The binder covers a patch of its target, a RimJ/RimL-family protein N-acetyltransferase from Pseudomonadota, formed by one face of a helix and the loops around it. The binder itself is a 63-residue miniprotein that presents two helices to this surface.

Target sequence: MGPGSRGPIFETARLRLRPRGPQDLTACLAMDREPETTRWIAGPWADPEAHAAFLRARIEAEHGEGLGYWVVVPREAPERFLGWVMLTPDGAGEIEIGWRLSRAARGGGVATEAALPVARHAVETLGLARIVADIMPGNAGSRRVAEKIGMRPRPEESPDPDHLRHVLTAADLPGAGA

Starting binder sequence: MRREIDRLFDRMVRFFDRLFARIQKLPGGRRERAKRLNQRLHSALVRIYVGLIELADELEAAQ

Computed backbone of the complex, before any changes:
């Protein structure tokens, strides 16, 4: 069905990324509550009513032209929710890229494959000078994804001692230096 | 107004992420108490956010 179909759709070898909409609420809630999510991310996990109301509001939020969240699904089974990739303002003057995958989708390069078209969209189609991802050093999986899509660590720009800022410009995209 | 609310919330969430990273370094019993407090505070934050969105919608609808 078509709600939340504003914005571009991306396809890769295995994946389709489509704008997140109200139909994705239940799957997003379930993913947020997985133990591996709660290990790395603060949230209102013990308060399901607040969590649902918050997520509903975030799904409906305006993030800016060409920005927002894309749900990741397999091309062959688009009813299967794998997670999302986001491109949203950080509230401090940067545009942040982020990703979250359900446990069943982790591994096999899914996050990298999903994040790359969003990163390219940001710096090439939208023409953003750069995008950022602030990642805890101990989160090796997320750091690997950031590096594989071409982001480079910028420790001097890190927002605090517990996060390492990664930055991507158009020159950093895989194949750009070729 | 909505973009302002979203921007403020995004900054607060990032602050909570910094707190969470520090909480993970605490010793056992203190870590668990701090995690519970962080969850309660995060729940309060999201309730404020939802309330602000609802208020902004009411103000826009009145125009």
């Amino acid at each position: 069905m078509g709600p939340g179909s504003r914005g571009p759709i991306f396809e890769t070898a295995r994946l389709r990324l489509r704008p997140r909409g109200p139909q994705d609420l239940t799957a997003c809630l379930a993913m947020d509550r997985e133990p591996e999510t709660t290990r790395w991310i603060a949230g209102p996990w013990a308060d399901p009513e607040a969590h649902a109301a918050f997520l509903r509001a975030r799904i409906e939020a305006e993030h800016g032209e060409g920005l927002g969240y894309w749900v990741v699904v397999p091309r062959e089974a688009p009813e299967r929710f794998l997670g999302w990739v986001m491109l949203t303002p950080d509230g401090a003057g940067e545009i942040e890229i982020g990703w979250r995958l359900s446990r069943a989708a982790r591994g096999g390069g899914v996050a990298t494959e999903a994040a790359l078209p969003v990163a390219r969209h940001a710096v090439e189609t939208l023409g953003l000078a750069r995008i950022v991802a602030d990642i805890m050093p101990g989160n090796a999986g997320s750091r690997r994804v950031a590096e594989k899509i071409g982001m480079r660590p910028r420790p001097e720009e890190s927002p605090d001692p517990d996060h390492l800022r990664h930055v991507l410009t158009a020159a950093d995209l895989p194949g750009a230096g070729a | 107004m909505r973009r302002e609310i979203d921007r403020l919330f995004d900054r607060m969430v990032r602050f909570f992420d910094r707190l969470f990273a520090r909480i993970q370094k605490l010793p056992g019993g203190r870590r668990e108490r701090a995690k519970r407090l962080n969850q309660r505070l995060h729940s309060a934050l999201v309730r404020i956010y939802v309330g602000l969105i609802e208020l902004a919608d009411e103000l826009e609808a009145a125009q």

On the target, a loop running from R39 to D47 leads into the helix bearing A50, A53, F54, A57 and R58, while other loops contribute D90, M136, D160 and D162. All structures and binding effects described here are computational predictions that only experiments could confirm. Each variant is built on, and compared with, the current lead, which is initially the starting design.

The first variant carries D10T in helix 1, where the aspartate forms a salt bridge with target R58. The mutation is predicted to be neutral and is not retained. Threonine gives up the ion pair and lies against target D90 and G91, while a few helix 2 contacts lapse. The salt bridge appears dispensable, or the new contacts offset its loss.

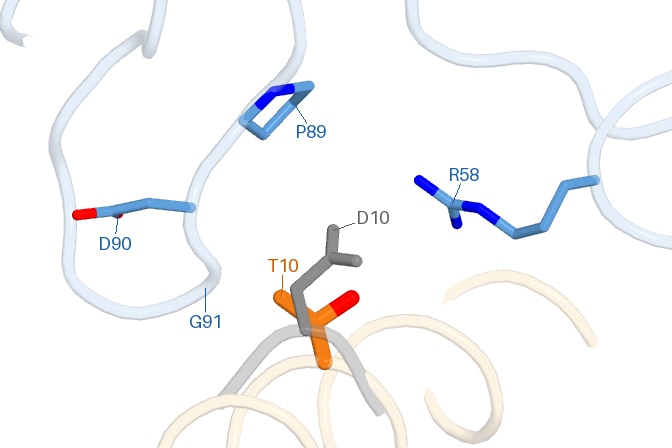
Binder mutation D10T near target R58, D90 and G91, with the old side chain in gray, the new one in orange and target residues in blue. The close-ups each come from a single predicted structure, whose polar contacts are dashed; the description keeps to bonds found in a majority of the models.

Y49R, in helix 2, replaces a tyrosine that rests against target F54, A57 and R58. Predicted affinity is higher, and the variant becomes the current lead. The arginine only grazes target A57, so the gain may arise elsewhere. Binder F20 now reaches target M136, binder V46 meets target A53, and binder R47 pairs with target E49, although some contacts with target A42, P44 and A50 disappear. Removing the ring may let the binder settle differently.

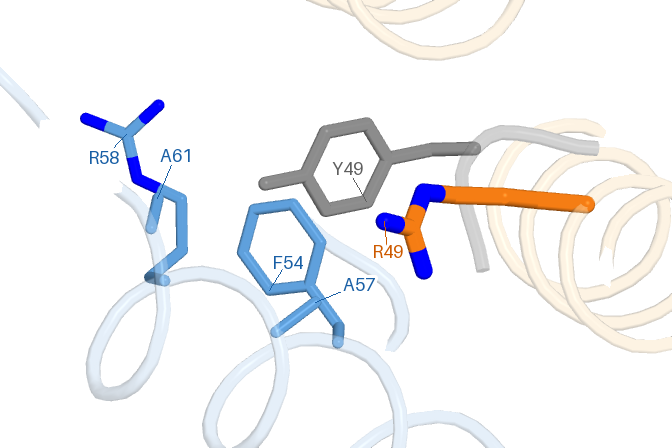
Binder mutation Y49R with target F54, A57 and R58.

In helix 1, F20R alters a phenylalanine nestled among target R39, W40, I41, A42 and M136. The mutation is predicted to be severely damaging and is discarded. The binder can no longer be placed reliably on the target. A charged side chain is probably a poor substitute for a ring in this largely nonpolar niche, particularly beside a target arginine.

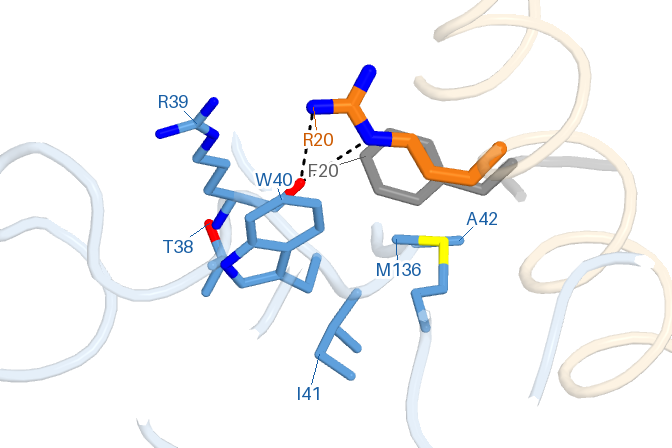
Binder mutation F20R with target R39, W40, I41, A42 and M136.

R18N changes a helix 1 arginine that, in the current lead, only brushes target D160. This variant underperforms greatly in silico and is set aside, with no dependable model of its complex. So faint a contact does not explain the result. Positive charge may help near this acidic loop, or asparagine, a relatively weak helix former, may unsettle the binder.

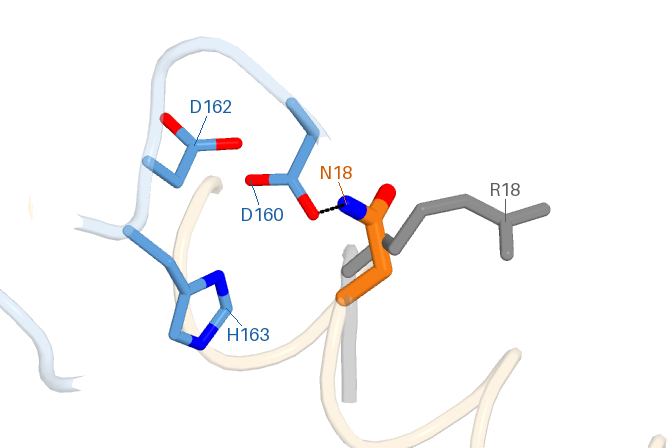
Binder mutation R18N with target D160, D162 and H163.

The next variant combines A21E, R22K and Q39F. In helix 1, A21 sits against target M136 and D162, and R22 also touches D162; in helix 2, Q39 skims the target loop from G43 to A46. The combination is predicted to diminish binding sharply and is rejected. Its binding geometry is uncertain, and the mutations cannot be separated, though placing a glutamate beside target D162 could bring both crowding and charge repulsion.

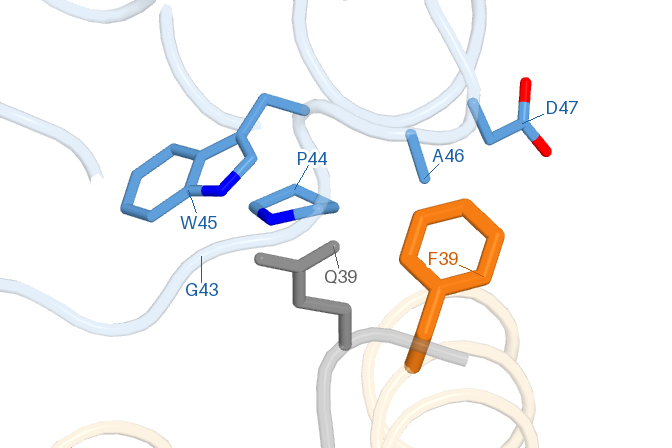
Binder mutation Q39F with target G43, P44, W45 and A46.

H42F replaces a helix 2 histidine that contacts target G43 and P44 and hydrogen-bonds to the G43 backbone. The mutation is predicted to be beneficial and joins the current lead. Phenylalanine keeps touching target G43 and P44 and extends to A42 and F54. Covering this nonpolar surface between the loop and the helix seems to outweigh the lost hydrogen bond, as well as the contacts that binder R14 and R22 surrender with target P89 and D162, respectively.

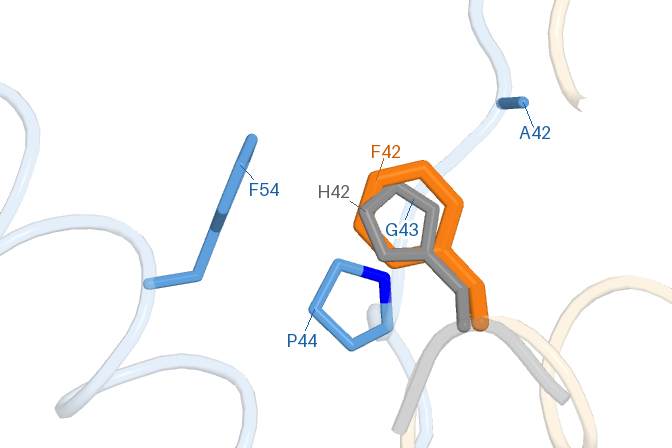
Binder mutation H42F with target A42, G43, P44 and F54.

Further along helix 2, R47H changes an arginine that forms salt bridges with target D47 and E49. Predicted affinity is essentially unchanged, so the arginine stays. Histidine hydrogen-bonds to target D47 and leans on E49 and A50, while binder V46 regains contact with target P44. These interactions apparently substitute for the ion pairs.

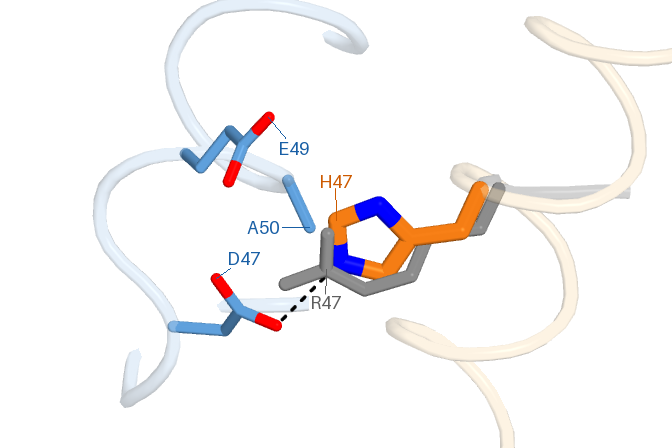
Binder mutation R47H with target D47, E49 and A50.

F9H exchanges a helix 1 phenylalanine that lies against target F54. The variant outperforms the current lead in silico and takes its place. Histidine makes only marginal contact with target F54, and no new interaction accounts for the improvement. With binder F42 now reaching the same target ring, a smaller, more polar side chain may suit position 9.

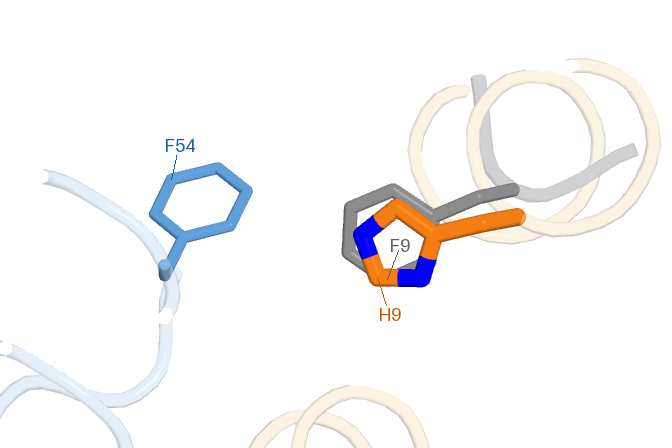
Binder mutation F9H with target F54.

R47H is then tested in this new background, where the arginine still pairs with target D47 and E49. It is predicted to be tolerated, without clear gain, and is not adopted. Histidine again hydrogen-bonds to target D47 and contacts E49 and A50, while binder D17 loses a hydrogen bond to the backbone of target A42. The two side chains seem to serve this acidic edge similarly.

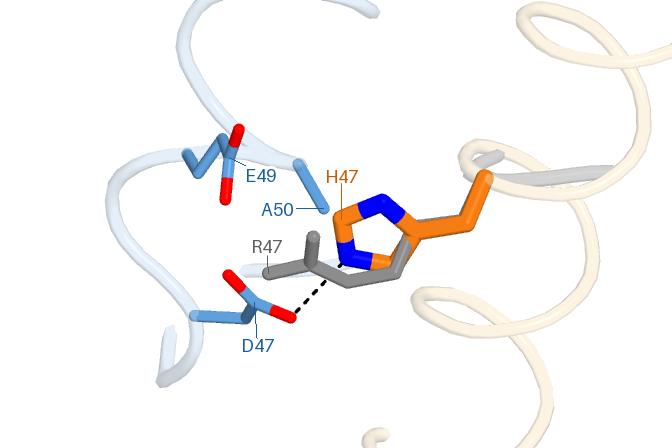
Binder mutation R47H beside target D47, E49 and A50.

Another variant brings together R22I, Q39L and S43T. Binder R22 lightly touches target D162, binder Q39 skims target G43 to A46, and binder S43, in helix 2, rests on target D47. The set is predicted to be strongly deleterious and is dropped. No trustworthy binding mode emerges, and no single cause can be assigned. Isoleucine and threonine both branch close to the backbone, which could strain the helices or crowd the interface.

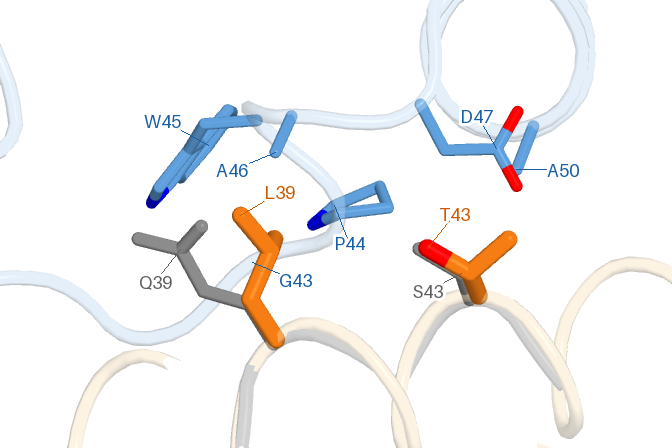
Binder mutations Q39L and S43T, laid onto the earlier design's pose, with the target loop from G43 to D47.

V46I enlarges a helix 2 valine surrounded by target P44, A50, A53 and F54. Predicted affinity is lower, and valine is kept. Isoleucine still meets target A50, A53 and F54 but loses P44. Since both side chains are hydrophobic, the likely problem is fit, with little room here for an extra carbon.

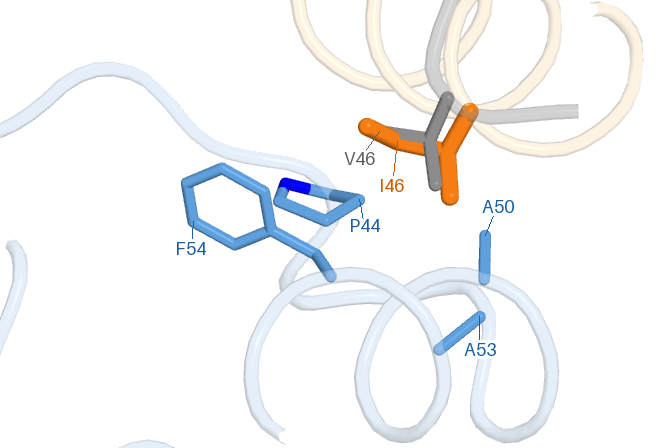
Binder mutation V46I with target P44, A50, A53 and F54.

V46P puts proline in place of the same valine, between the target loop and helix. This mutation is predicted to be highly damaging and is not carried forward. Proline retains only target A53 and F54, and the binder shifts. The start of helix 1 picks up target A61 and E62, while binder R14, F20 and S43 lose contacts with target D90, M136 and D47, respectively. Lacking a backbone amide hydrogen, proline probably distorts helix 2.

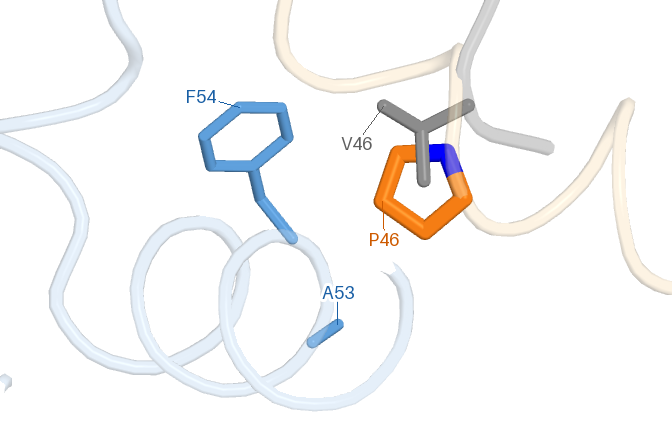
Binder mutation V46P with target A53 and F54, the old binder laid onto the new pose.

D6N, D17S and R47H are introduced together. In helix 1, D6 has no persistent partner in the current lead and D17 hydrogen-bonds to the backbone of target A42; in helix 2, R47 pairs with target D47 and E49. The combination is predicted to boost binding, and all three mutations enter the current lead. Binder N6 remains free of lasting target contacts, S17 just grazes target A42, and H47 makes its earlier contacts with target D47, E49 and A50. These contacts do not explain the gain, though removing two negative charges may help against a surface with several acidic residues.

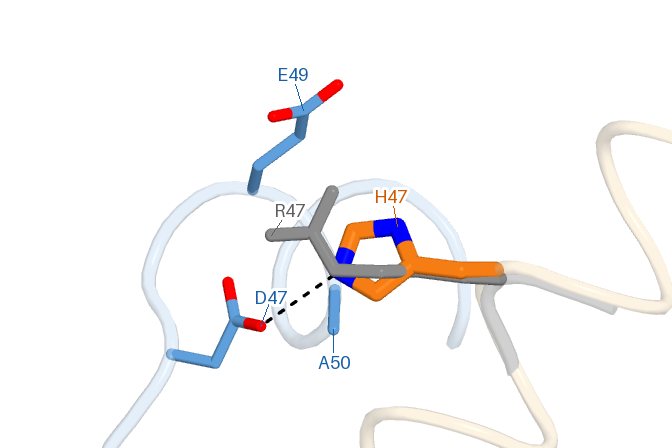
Binder mutation R47H among target D47, E49 and A50.

The reversion H47R removes the histidine that hydrogen-bonds to target D47 and touches E49 and A50. It is predicted to be neutral, and histidine remains. Arginine restores the salt bridges with target D47 and E49. Because position 47 again makes little difference, the preceding gain probably comes from D6N, D17S or both.

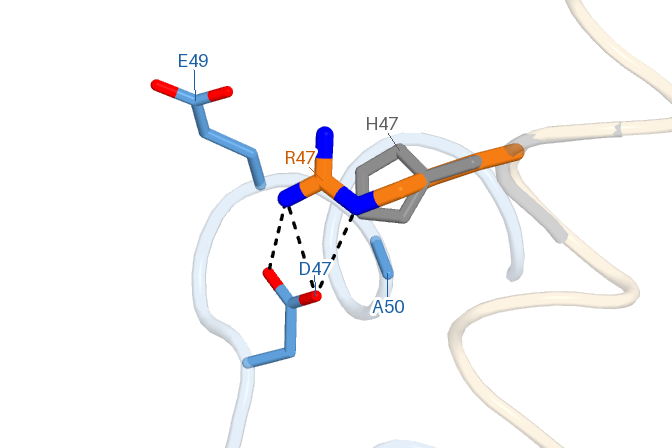
Binder mutation H47R with target D47, E49 and A50.

R18A, F20Y and V46I form the next variant. Binder R18 brushes target D160, binder F20 occupies the niche between target R39 to A42 and M136, and binder V46 contacts target P44, A50, A53 and F54. The variant underperforms in silico and is not kept. Alanine has no stable target contact. Tyrosine stays against the loop and hydrogen-bonds to the backbone of target R39, but loses M136, which binder Q24 now touches. Isoleucine preserves the valine's contacts this time, including target P44. Its earlier penalty suggests that it contributes, but the other mutations may do so too.

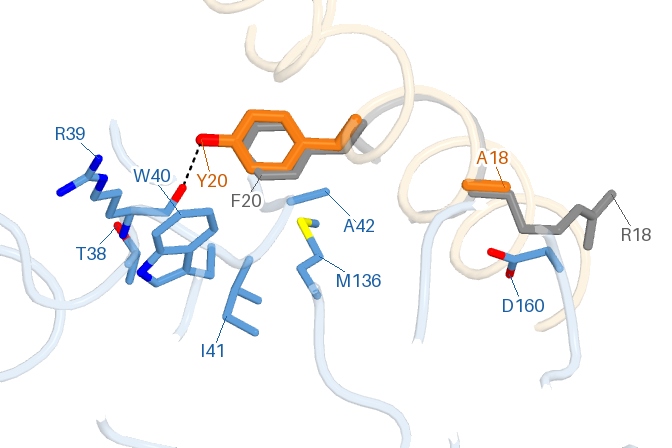
Binder mutations F20Y and R18A with target R39 to A42, M136 and D160.

A further variant contains R22Q, K25E and F42L. Binder R22 lightly touches target D162, K25 in helix 1 forms a salt bridge with that aspartate, and binder F42 spans target A42, G43, P44 and F54. Together the mutations are predicted to be deleterious, and the current lead stands. Glutamine stays in faint contact with target D162, but glutamate disengages, as expected of like charges. Leucine reaches only target A42 and G43, and binder Q24 loses its hydrogen bond to target R39. The charge reversal and the reduced nonpolar coverage are both plausible causes.

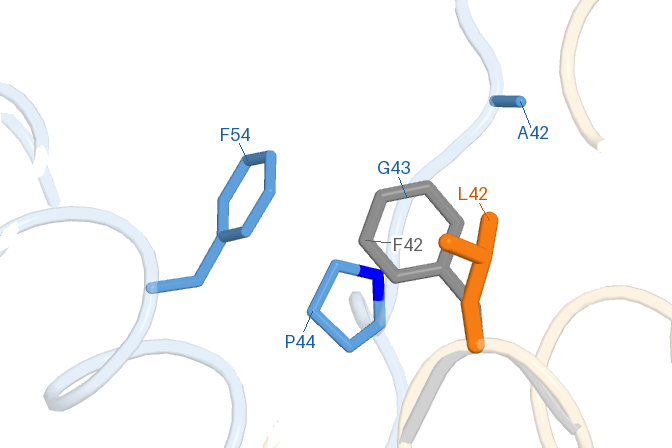
Binder mutation F42L with target A42, G43, P44 and F54.

H9M, K25Y and S43N alter a histidine at the fringe of target F54, the lysine paired with target D162, and the serine against target D47. Predicted affinity is far lower, and the variant is rejected. The complex cannot be modelled with confidence. Losing the salt bridge or enlarging the serine could be responsible, but none of these mutations is tested alone.

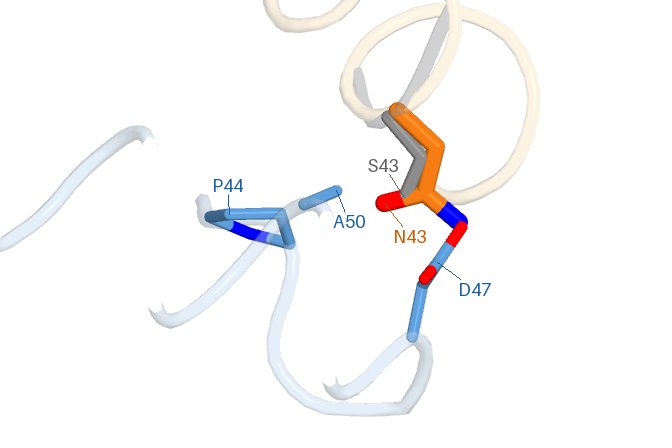
Binder mutation S43N with target P44, D47 and A50.

The best design overall carries D6N, F9H, D17S, H42F, R47H and Y49R. Its predicted affinity is far higher than that of the starting design, and its interface is modelled with confidence.

Final binder sequence: MRREINRLHDRMVRFFSRLFARIQKLPGGRRERAKRLNQRLFSALVHIRVGLIELADELEAAQ

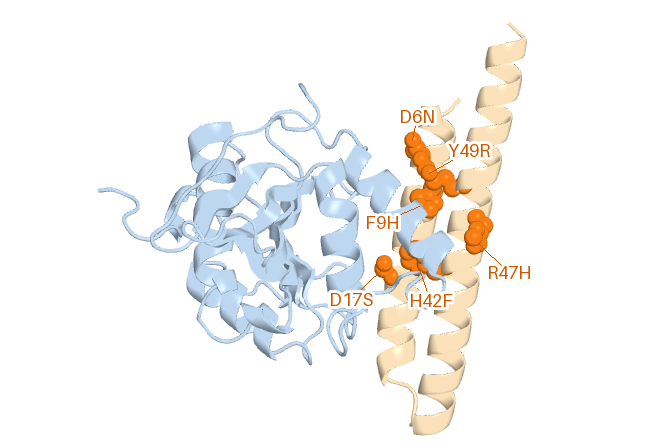
The final complex, with the target in pale blue, the binder in pale orange and side chains that differ from the start as orange spheres.

Against this target, the predictions favor a nonpolar core of well-fitted side chains. Binder F20 sits between the target's R39 to A42 loop and M136, binder F42 links target P44 to F54, and binder V46 fits against target P44, A50, A53 and F54. Binder V13 adds a further contact with target F54. Arginine at position 20 and isoleucine or proline at position 46 are best avoided, whereas positions 9 and 49 do better with histidine and arginine than with their original aromatic residues.

Around this core, the models favor polar or positive side chains facing the target's acidic residues: R14 against target D90, K25 paired with target D162, and either histidine or arginine at position 47 beside target D47 and E49. Binder Q24 hydrogen-bonds to the backbone of target R39, and position 18 is safer as arginine than asparagine. Evidence from combined mutations also suggests, more tentatively, keeping binder A21 and S43 small, removing the negative charges at positions 6 and 17, and avoiding new acidic side chains near target D162.